Q: The target is a beta-lactamase-inhibitor-like PepSY-like domain-containing protein from Prevotellaceae, possibly just one domain of it, and the binder is a 66-residue minibinder.

Target: MRKAILGLCFMCATAVSARGIESIKFGTTYQEAVTNIKASLGEPTSSDTNVLTYKDVSFKGFTWNEITFRFKNGKLVEARCYMNQKNKRMATAKMSAIAKIMEKDYSMSMDYEDDGNLFYAGGTSPLGYGRLFTIFISPRNGVWTTQMRFGPFSI

Starting design: MVVIISAEDAKEVLERLKKRLKENPDDELAEILEAYQEVFEITGESDIVVDEEDGEILLEILEEDQ

Here is the predicted structure of the unmutated complex.
Amino acid sequence: MRKAILGLCFMCATAVSARGIESIKFGTTYQEAVTNIKASLGEPTSSDTNVLTYKDVSFKGFTWNEITFRFKNGKLVEARCYMNQKNKRMATAKMSAIAKIMEKDYSMSMDYEDDGNLFYAGGTSPLGYGRLFTIFISPRNGVWTTQMRFGPFSI
Amino acid sequence: MVVIISAEDAKEVLERLKKRLKENPDDELAEILEAYQEVFEITGESDIVVDEEDGEILLEILEEDQ
């Protein structure tokens, strides 16, 4: 059983480790998710029962100021990636660059928030309906950020 | 609304921006150049997606006589 699991994981891990994001499997248990996340990103900057936090980490070809992974009922249900930007123009431009990279692997759509800001949504959620992630801009602690958010999923 | 600028036009307009800024410094144009030069490089010199205001500026620069 373990060899067969390793065989499947080897093929999945090869594809997942090439992209980093695909190593993150929502709905997995805390132990499985933490193992996979650490294999991809190393040791978290901080952790507790429900949240892993990474600061200043490279992921999917970009450097993120912060990534948080949130758990509910012992399962991974959310990931949020934050990138600080000098201003709104830089945040918007970086959002579109991330979307351009993500569209190589995921179906994408583009829309506008009620405040007129552009955002992107891509992929298909692990529930089979709704999107896997959104990419958007938002101020955070007085700084414009580019963000990518997975979930939260109602798993 | 967004403006999509082809990779070919993006390469041209970013070069014109560099030349213009050497001759006539401008804070807004410098910010635009910084934003879209980085994006252009990161995406492998692909088409760029630009908001309407920046798109108008870039298209005007692209249409100028050299």
């Amino acid at each position: 059983m373990r060899k067969a699991i390793l065989g499947l994981c080897f093929m999945c891990a090869t594809a997942v480790s090439a992209r980093g994001i695909e190593s993150i499997k929502f709905g997995t248990t805390y132990q499985e998710a933490v193992t996979n996340i650490k294999a991809s990103l190393g040791e978290p900057t901080s952790s507790d029962t429900n949240v892993l936090t990474y600061k200043d980490v490279s992921f999917k070809g970009f450097t993120w100021n912060e990534i948080t992974f949130r758990f509910k009922n012992g399962k991974l249900v959310e990931a949020r990636c934050y990138m600080n930007q000098k201003n709104k123009r830089m945040a918007t431009a970086k959002m579109s660059a991330i979307a351009k990279i993500m569209e190589k692997d995921y179906s994408m759509s583009m829309d506008y928030e009620d405040d007129g800001n552009l955002f992107y949504a891509g992929g298909t959620s692990p529930l089979g309906y709704g999107r896997l992630f959104t990419i958007f801009i938002s101020p955070r602690n007085g700084v414009w950020t580019t963000q990518m958010r997975f979930g939260p999923f109602s798993i | 609304m967004v403006v999509i600028i082809s990779a070919e036009d993006a390469k041209e307009v970013l070069e014109r921006l560099k030349k213009r800024l050497k001759e006539n410094p401008d804070d807004e144009l410098a910010e635009i150049l910084e934003a879209y030069q980085e994006v252009f490089e990161i995406t492998g010199e692909s088409d760029i997606v630009v908001d309407e205001e920046d798109g108008e500026i870039l298209l005007e620069i692209l249409e100028e006589d050299q």

How does this design sit on the target?

A: Every structure and outcome here is predicted by computation, and none is measured. The binder's second helix lies along a target helix, with binder I32, A35, Y36, V39 and T43 covering target R89, A93, A97 and K100. The binder's E28, E31 and D54 form salt bridges with target R89, while its E34 and E38 pair with target K86 and K94. Binder V49 rests on target S96, and the binder's N-terminus reaches target M110 and Y112.

Q: With that as the parent sequence, what does I42R/V49N do?

A: The predicted effect is negative. In the second helix, I42 only grazes the target, whereas arginine lies against target F62 and hydrogen bonds to the backbone of target G61. On the second strand, N49 replaces packing with hydrogen bonds to target S96 and Y120. These bonds may not repay the cost of stripping water from polar groups.

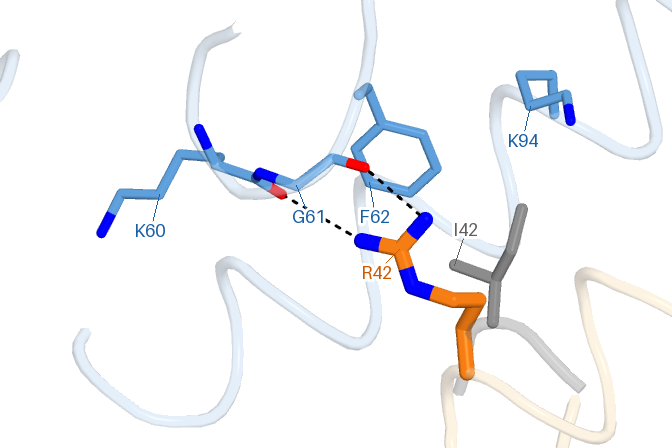
I42R is shown with the old side chain gray, the new one orange, and target G61, F62 and K94 blue. Each close-up shows one of several predicted models, with close polar atoms joined by dashes; a bond that most other predictions lack is treated as absent in the text.

Q: What about I32K/Y36N?

A: This variant is expected to be a much weaker binder. In the parent, these second-helix residues cover target R89 and A93, but the variant cannot be placed reliably. Lysine beside arginine invites repulsion, and asparagine gives up a broad aromatic surface, so either could be responsible.

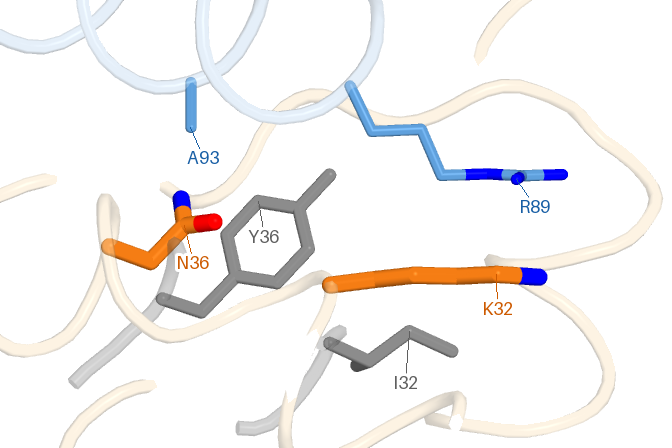
I32K/Y36N is shown with target R89 and A93.

Q: How does V39F/D54W fare?

A: It is computed to be strongly unfavorable. F39 leaves target A93 to lie across S96, A97 and K100, and the binder shifts. In the third helix, W54 still touches target R89 but cannot form aspartate's salt bridge, and binder E31 loses its bridge there too, although D51 gains one. Excess bulk and lost charge pairing are both plausible causes.

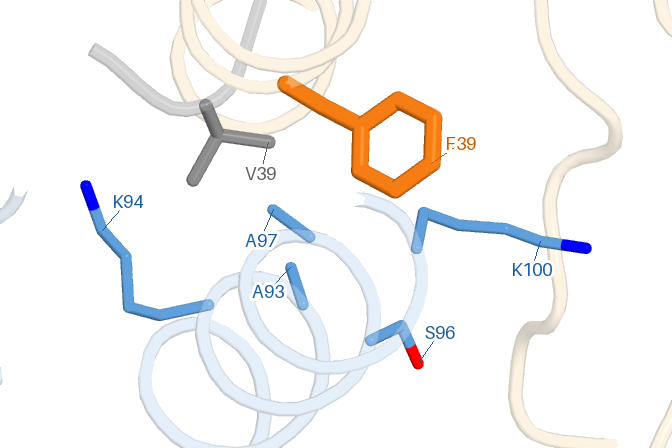
V39F is shown among target A93, S96, A97 and K100.

Q: And Y36V/T43K/D54Y?

A: By the model, it is far less likely to bind, and no dependable arrangement emerges. It removes the ring over target A93 and an acid paired with target R89, and puts lysine where threonine meets target A97 and K100. A more positive binder probably suits this basic surface poorly.

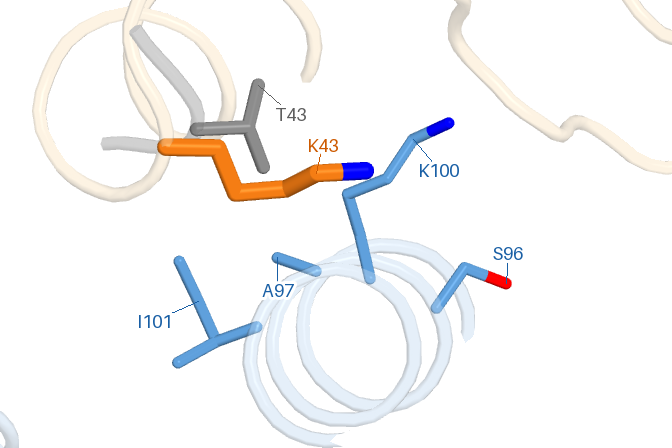
T43K is overlaid on the parent's pose near target A97 and K100.

Q: What happens with E34Y/V49I?

A: The pair is predicted to be harmful. In the second helix, Y34 keeps the contact with target M90 but gives up the salt bridge to target K86. I49 extends from target S96 to K100, which apparently does not compensate.

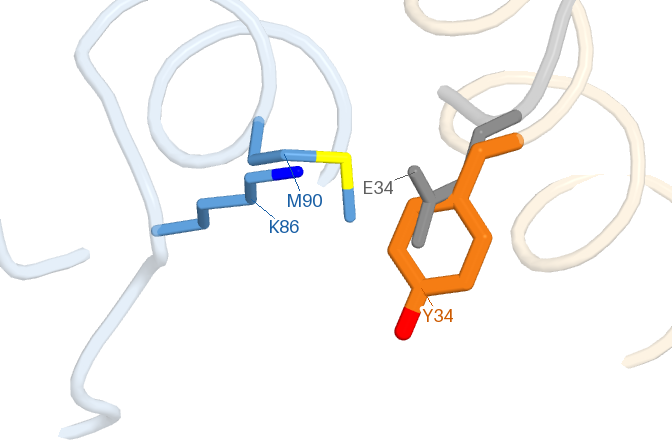
E34Y is shown beside target K86 and M90.

Q: What is the result of V39A/E45G?

A: It is expected to be a stronger binder, and it becomes the parent sequence. Alanine only brushes target A93 and A97, where valine packs, but binder I42 now settles against target A97. A smaller side chain may let the helices fit more closely. Loop position 45 has no lasting target contact before or after, though glycine's flexibility could contribute, so neither substitution gets sole credit.

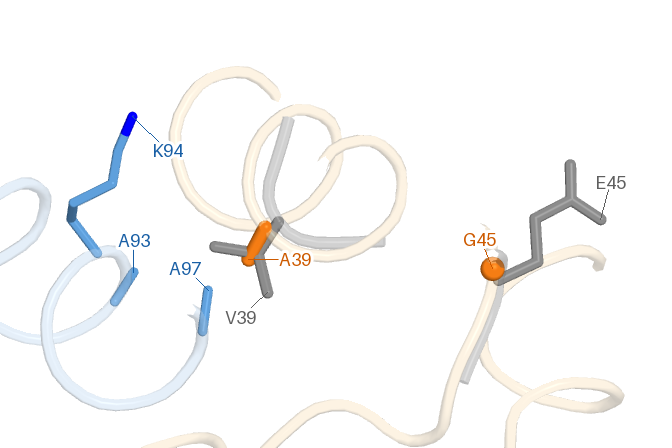
V39A/E45G is shown with target A93, K94 and A97.

Q: On that parent, what does E31Y/I42W do?

A: The predicted effect is strongly negative, and the binder's placement becomes uncertain. E31 hydrogen bonds to target N87 and pairs with R89, while I42 rests on target K94 and A97. Tyrosine removes the charge, and tryptophan may be too large for isoleucine's space.

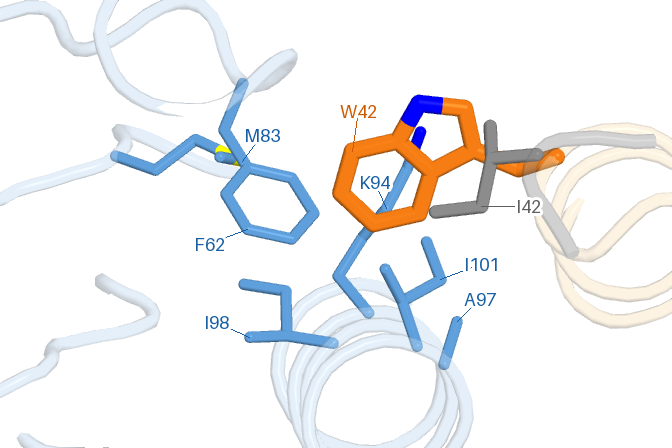
I42W is shown among target F62, K94, A97 and I101.

Q: How about M1V/A39I?

A: This is computed to be very unfavorable. The N-terminal residue keeps its backbone hydrogen bond to target Y112. I39 packs more fully against target A93 and A97 than alanine does, but binder I42 leaves target K94 and A97 for F62. This suggests that bulk at 39 props the helices apart.

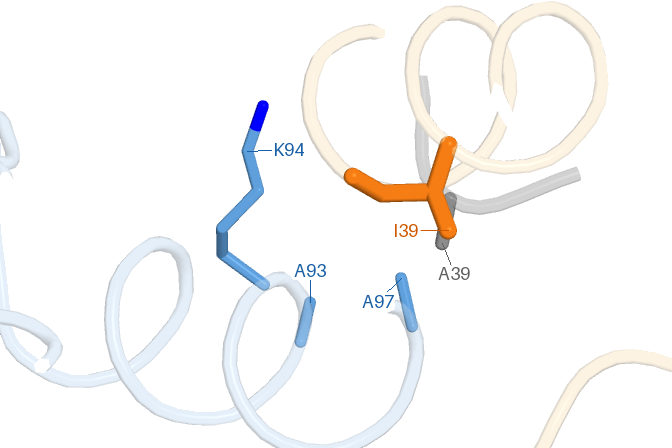
A39I is shown facing target A93, K94 and A97.

Q: What comes of V2L/E28R/V49F?

A: A much weaker binder is expected. Near the N-terminus, L2 adds target L118 to its contact with M110, and F49 reaches target K100 as well as S96. In the second helix, however, R28 turns a salt bridge with target R89 into a close meeting of positive charges, which may outweigh the added packing.

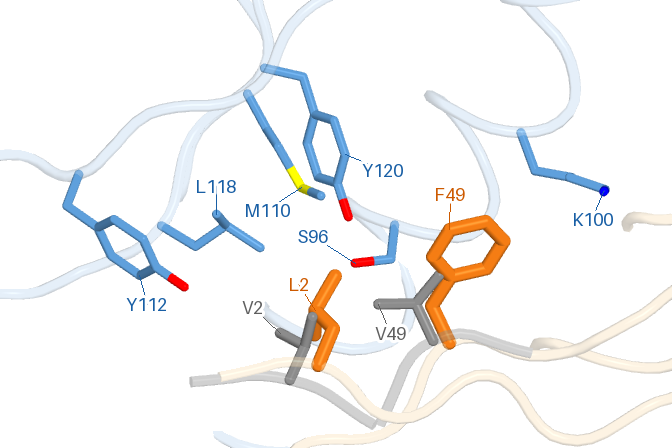
V2L/V49F is shown with target S96, K100, M110 and L118.

Q: And E31Q/E34W/V49L?

A: These are predicted to be very harmful together, leaving no trustworthy complex to inspect. The parent's E31 and E34 pair with target R89 and K86, and neutral replacements cannot keep those salt bridges. That is a likely cause, though leucine might also fit target S96 less well than valine.

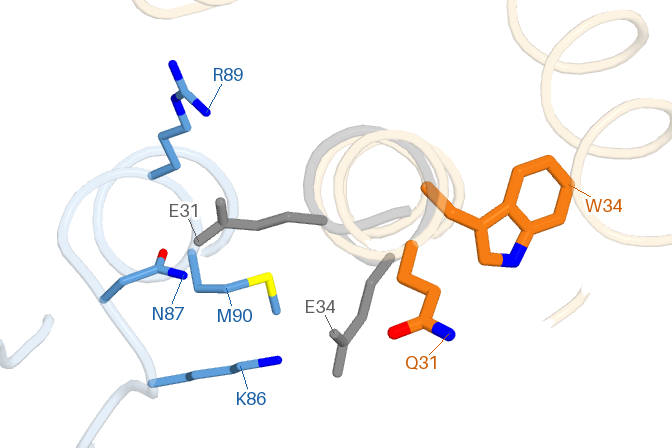
E31Q/E34W is shown near target K86, N87, R89 and M90.

Q: What does M1L/A35F give?

A: The model makes it far less likely to bind, with no settled position on the target. M1 bonds to target Y112 through backbone, which leucine should allow. A35 is tucked against target R89 and M90, where a phenyl ring probably lacks room.

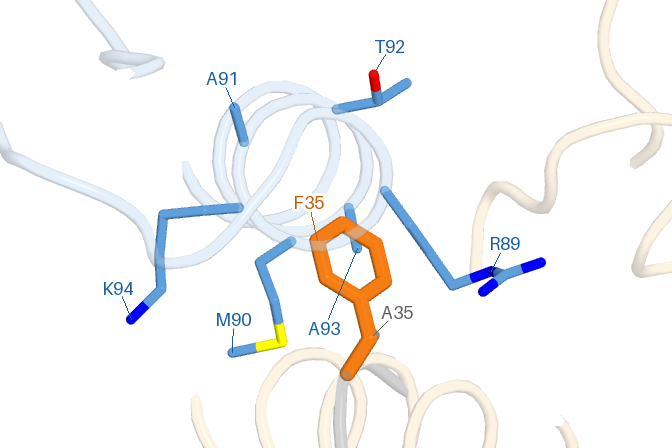
A35F is overlaid on the parent's pose beside target R89, M90 and A93.

Q: How does E31D/E41N compare?

A: The predicted effect is positive, and both substitutions pass into the parent sequence. The shorter D31 keeps glutamate's links to target N87 and R89 and adds a salt bridge to target K86, so it may position the charge better. Position 41, also in the second helix, holds no steady target contact either way, so the contacts do not explain any part it plays.

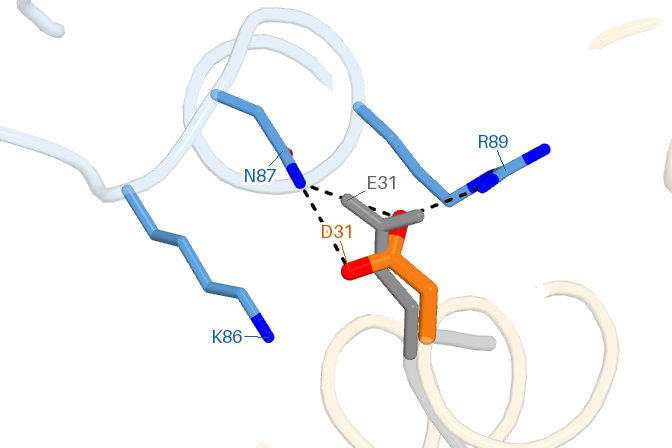
E31D is shown with target K86, N87 and R89.

Q: What about E28D/E38K?

A: This variant is computed to be highly unfavorable, and its docking is unresolved. E28 and E38 pair with target R89 and K94 in the parent. Aspartate keeps the charge with less reach, while lysine reverses it beside another lysine, making E38K the likelier problem.

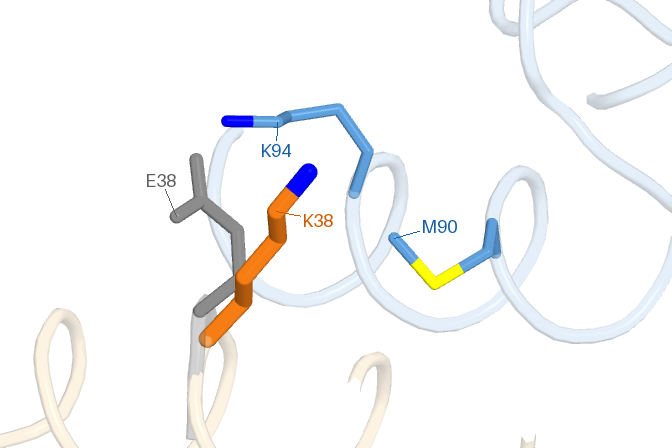
E38K is shown beside target M90 and K94.

Q: What happens with I42K/V49F?

A: It is expected to be a far weaker binder, with no reliable geometry. Lysine replaces a hydrophobic contact against target K94 and A97 with a charge that K94 could repel. Phenylalanine also adds bulk at target S96, and the effects cannot be separated.

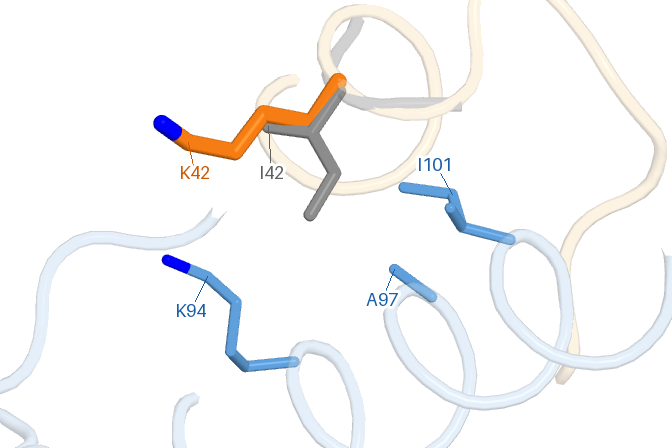
I42K is overlaid on the parent's pose near target K94, A97 and I101.

Q: And E28I/E38P/A39M?

A: The predicted effect is sharply negative. I28 and P38 give up the salt bridges to target R89 and K94, and proline may distort the helix. M39 spreads over target A93, S96 and A97, but binder I42 and V49 lose their packing, again suggesting that a large residue at 39 displaces its neighbours.

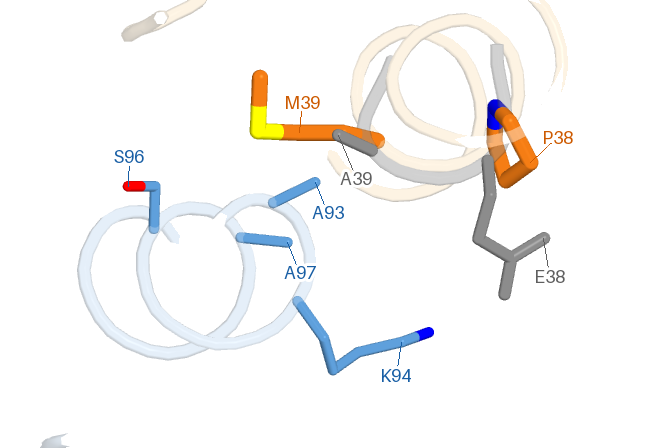
E38P/A39M is shown with target A93, K94, S96 and A97.

Q: How does V49H/D54W fare?

A: It is much less likely to bind, by the model, which finds no convincing placement. The parent's valine on target S96 and aspartate paired with target R89 are both replaced. As in the earlier variants at 54, losing the acid is a plausible cost.

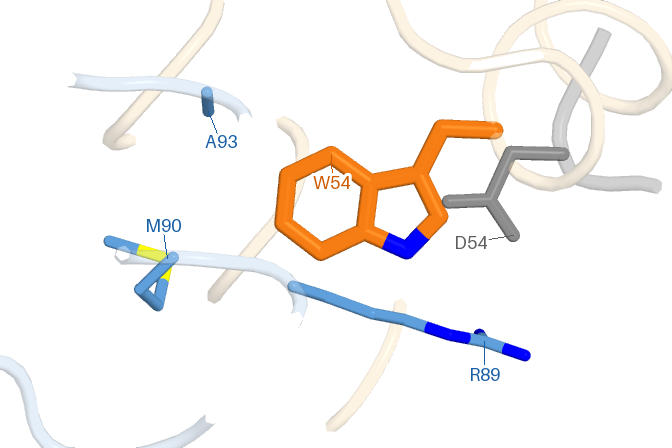
D54W is shown near target R89, M90 and A93.

Q: What does M1G/Y36W/T43I do?

A: The combination is predicted to be helpful and is carried forward. G1 makes a backbone hydrogen bond to target Y112, where the parent's methionine packs. W36 covers target S96 as well as A93, and I43 keeps threonine's contacts with target A97 and K100 using a more hydrophobic side chain.

Elsewhere, binder V2 reaches target L118, binder D51 meets target T92, and binder V49 gains a backbone hydrogen bond to target S96. Binder D31 loses its links to target N87 and R89, and binder S46 leaves target K100. Better overall packing may outweigh those losses, but no single substitution can be credited.

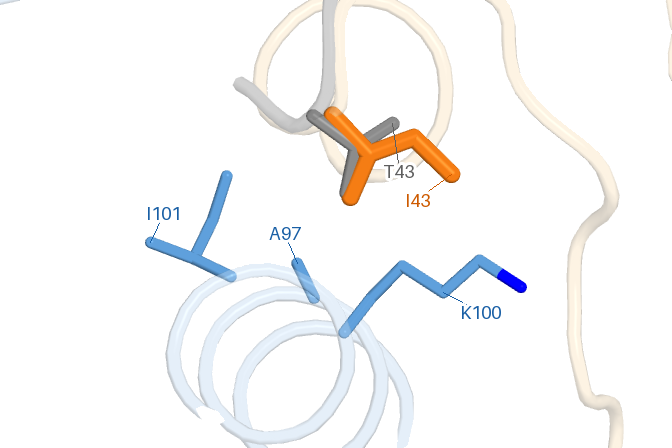
T43I is shown beside target A97, K100 and I101.

Q: What is the result of A39R/I42V/D51Q?

A: It is computed to be strongly unfavorable, and the bound arrangement is uncertain. Arginine probably crowds the spot where alanine meets target A93. Valine also shortens the side chain lying on target K94 and A97, and glutamine removes a loop acid beside target T92.

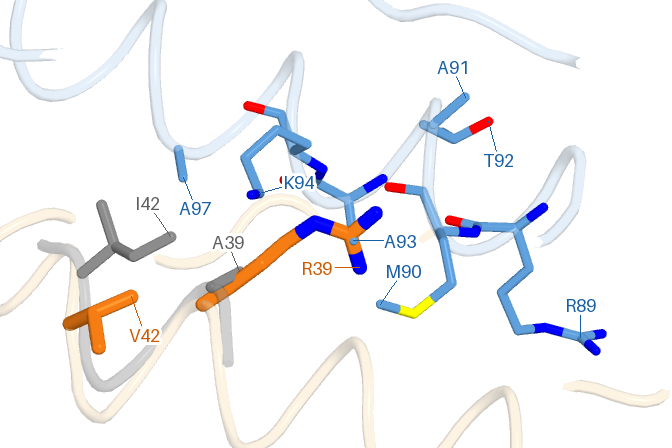
A39R/I42V is overlaid on the parent's pose with target A93, K94 and A97.

Q: Which design comes out best overall?

A: The one carrying M1G/E31D/Y36W/V39A/E41N/T43I/E45G. It is expected to be a much stronger binder than the starting design, and its interface is predicted with confidence.

Final design: GVVIISAEDAKEVLERLKKRLKENPDDELADILEAWQEAFNIIGGSDIVVDEEDGEILLEILEEDQ

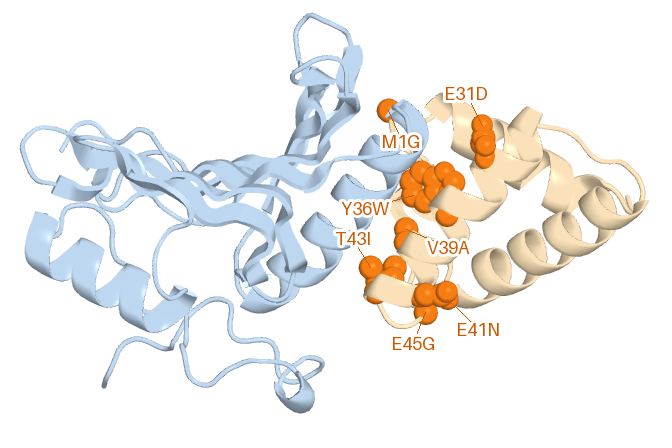
The whole final complex is shown with the target pale blue, the binder pale orange, and side chains that differ from the start as orange spheres.

Q: What does this target want from a binder?

A: The predictions favor a close-fitting helix bordered by acids. Binder E28 and D54 pair with target R89, binder D31 and E34 with target K86, and binder E38 with target K94. Where the helices meet, they favor alanine at binder 35 and 39, surrounded by larger hydrophobic residues: I32 on target R89, W36 on target A93 and S96, and I42 and I43 around target A97. Binder V49 and the N-terminus add backbone hydrogen bonds, with V2 resting on target M110 and L118.

The predictions disfavor removing those acids, placing positive charges near the target's lysines and arginine, enlarging binder 35 or 39, and losing the ring at 36. Every variant replacing binder I42 or V49 also fares worse, even when it gains contacts. Because the substitutions all come in combination, these preferences are inferred from the pattern across variants.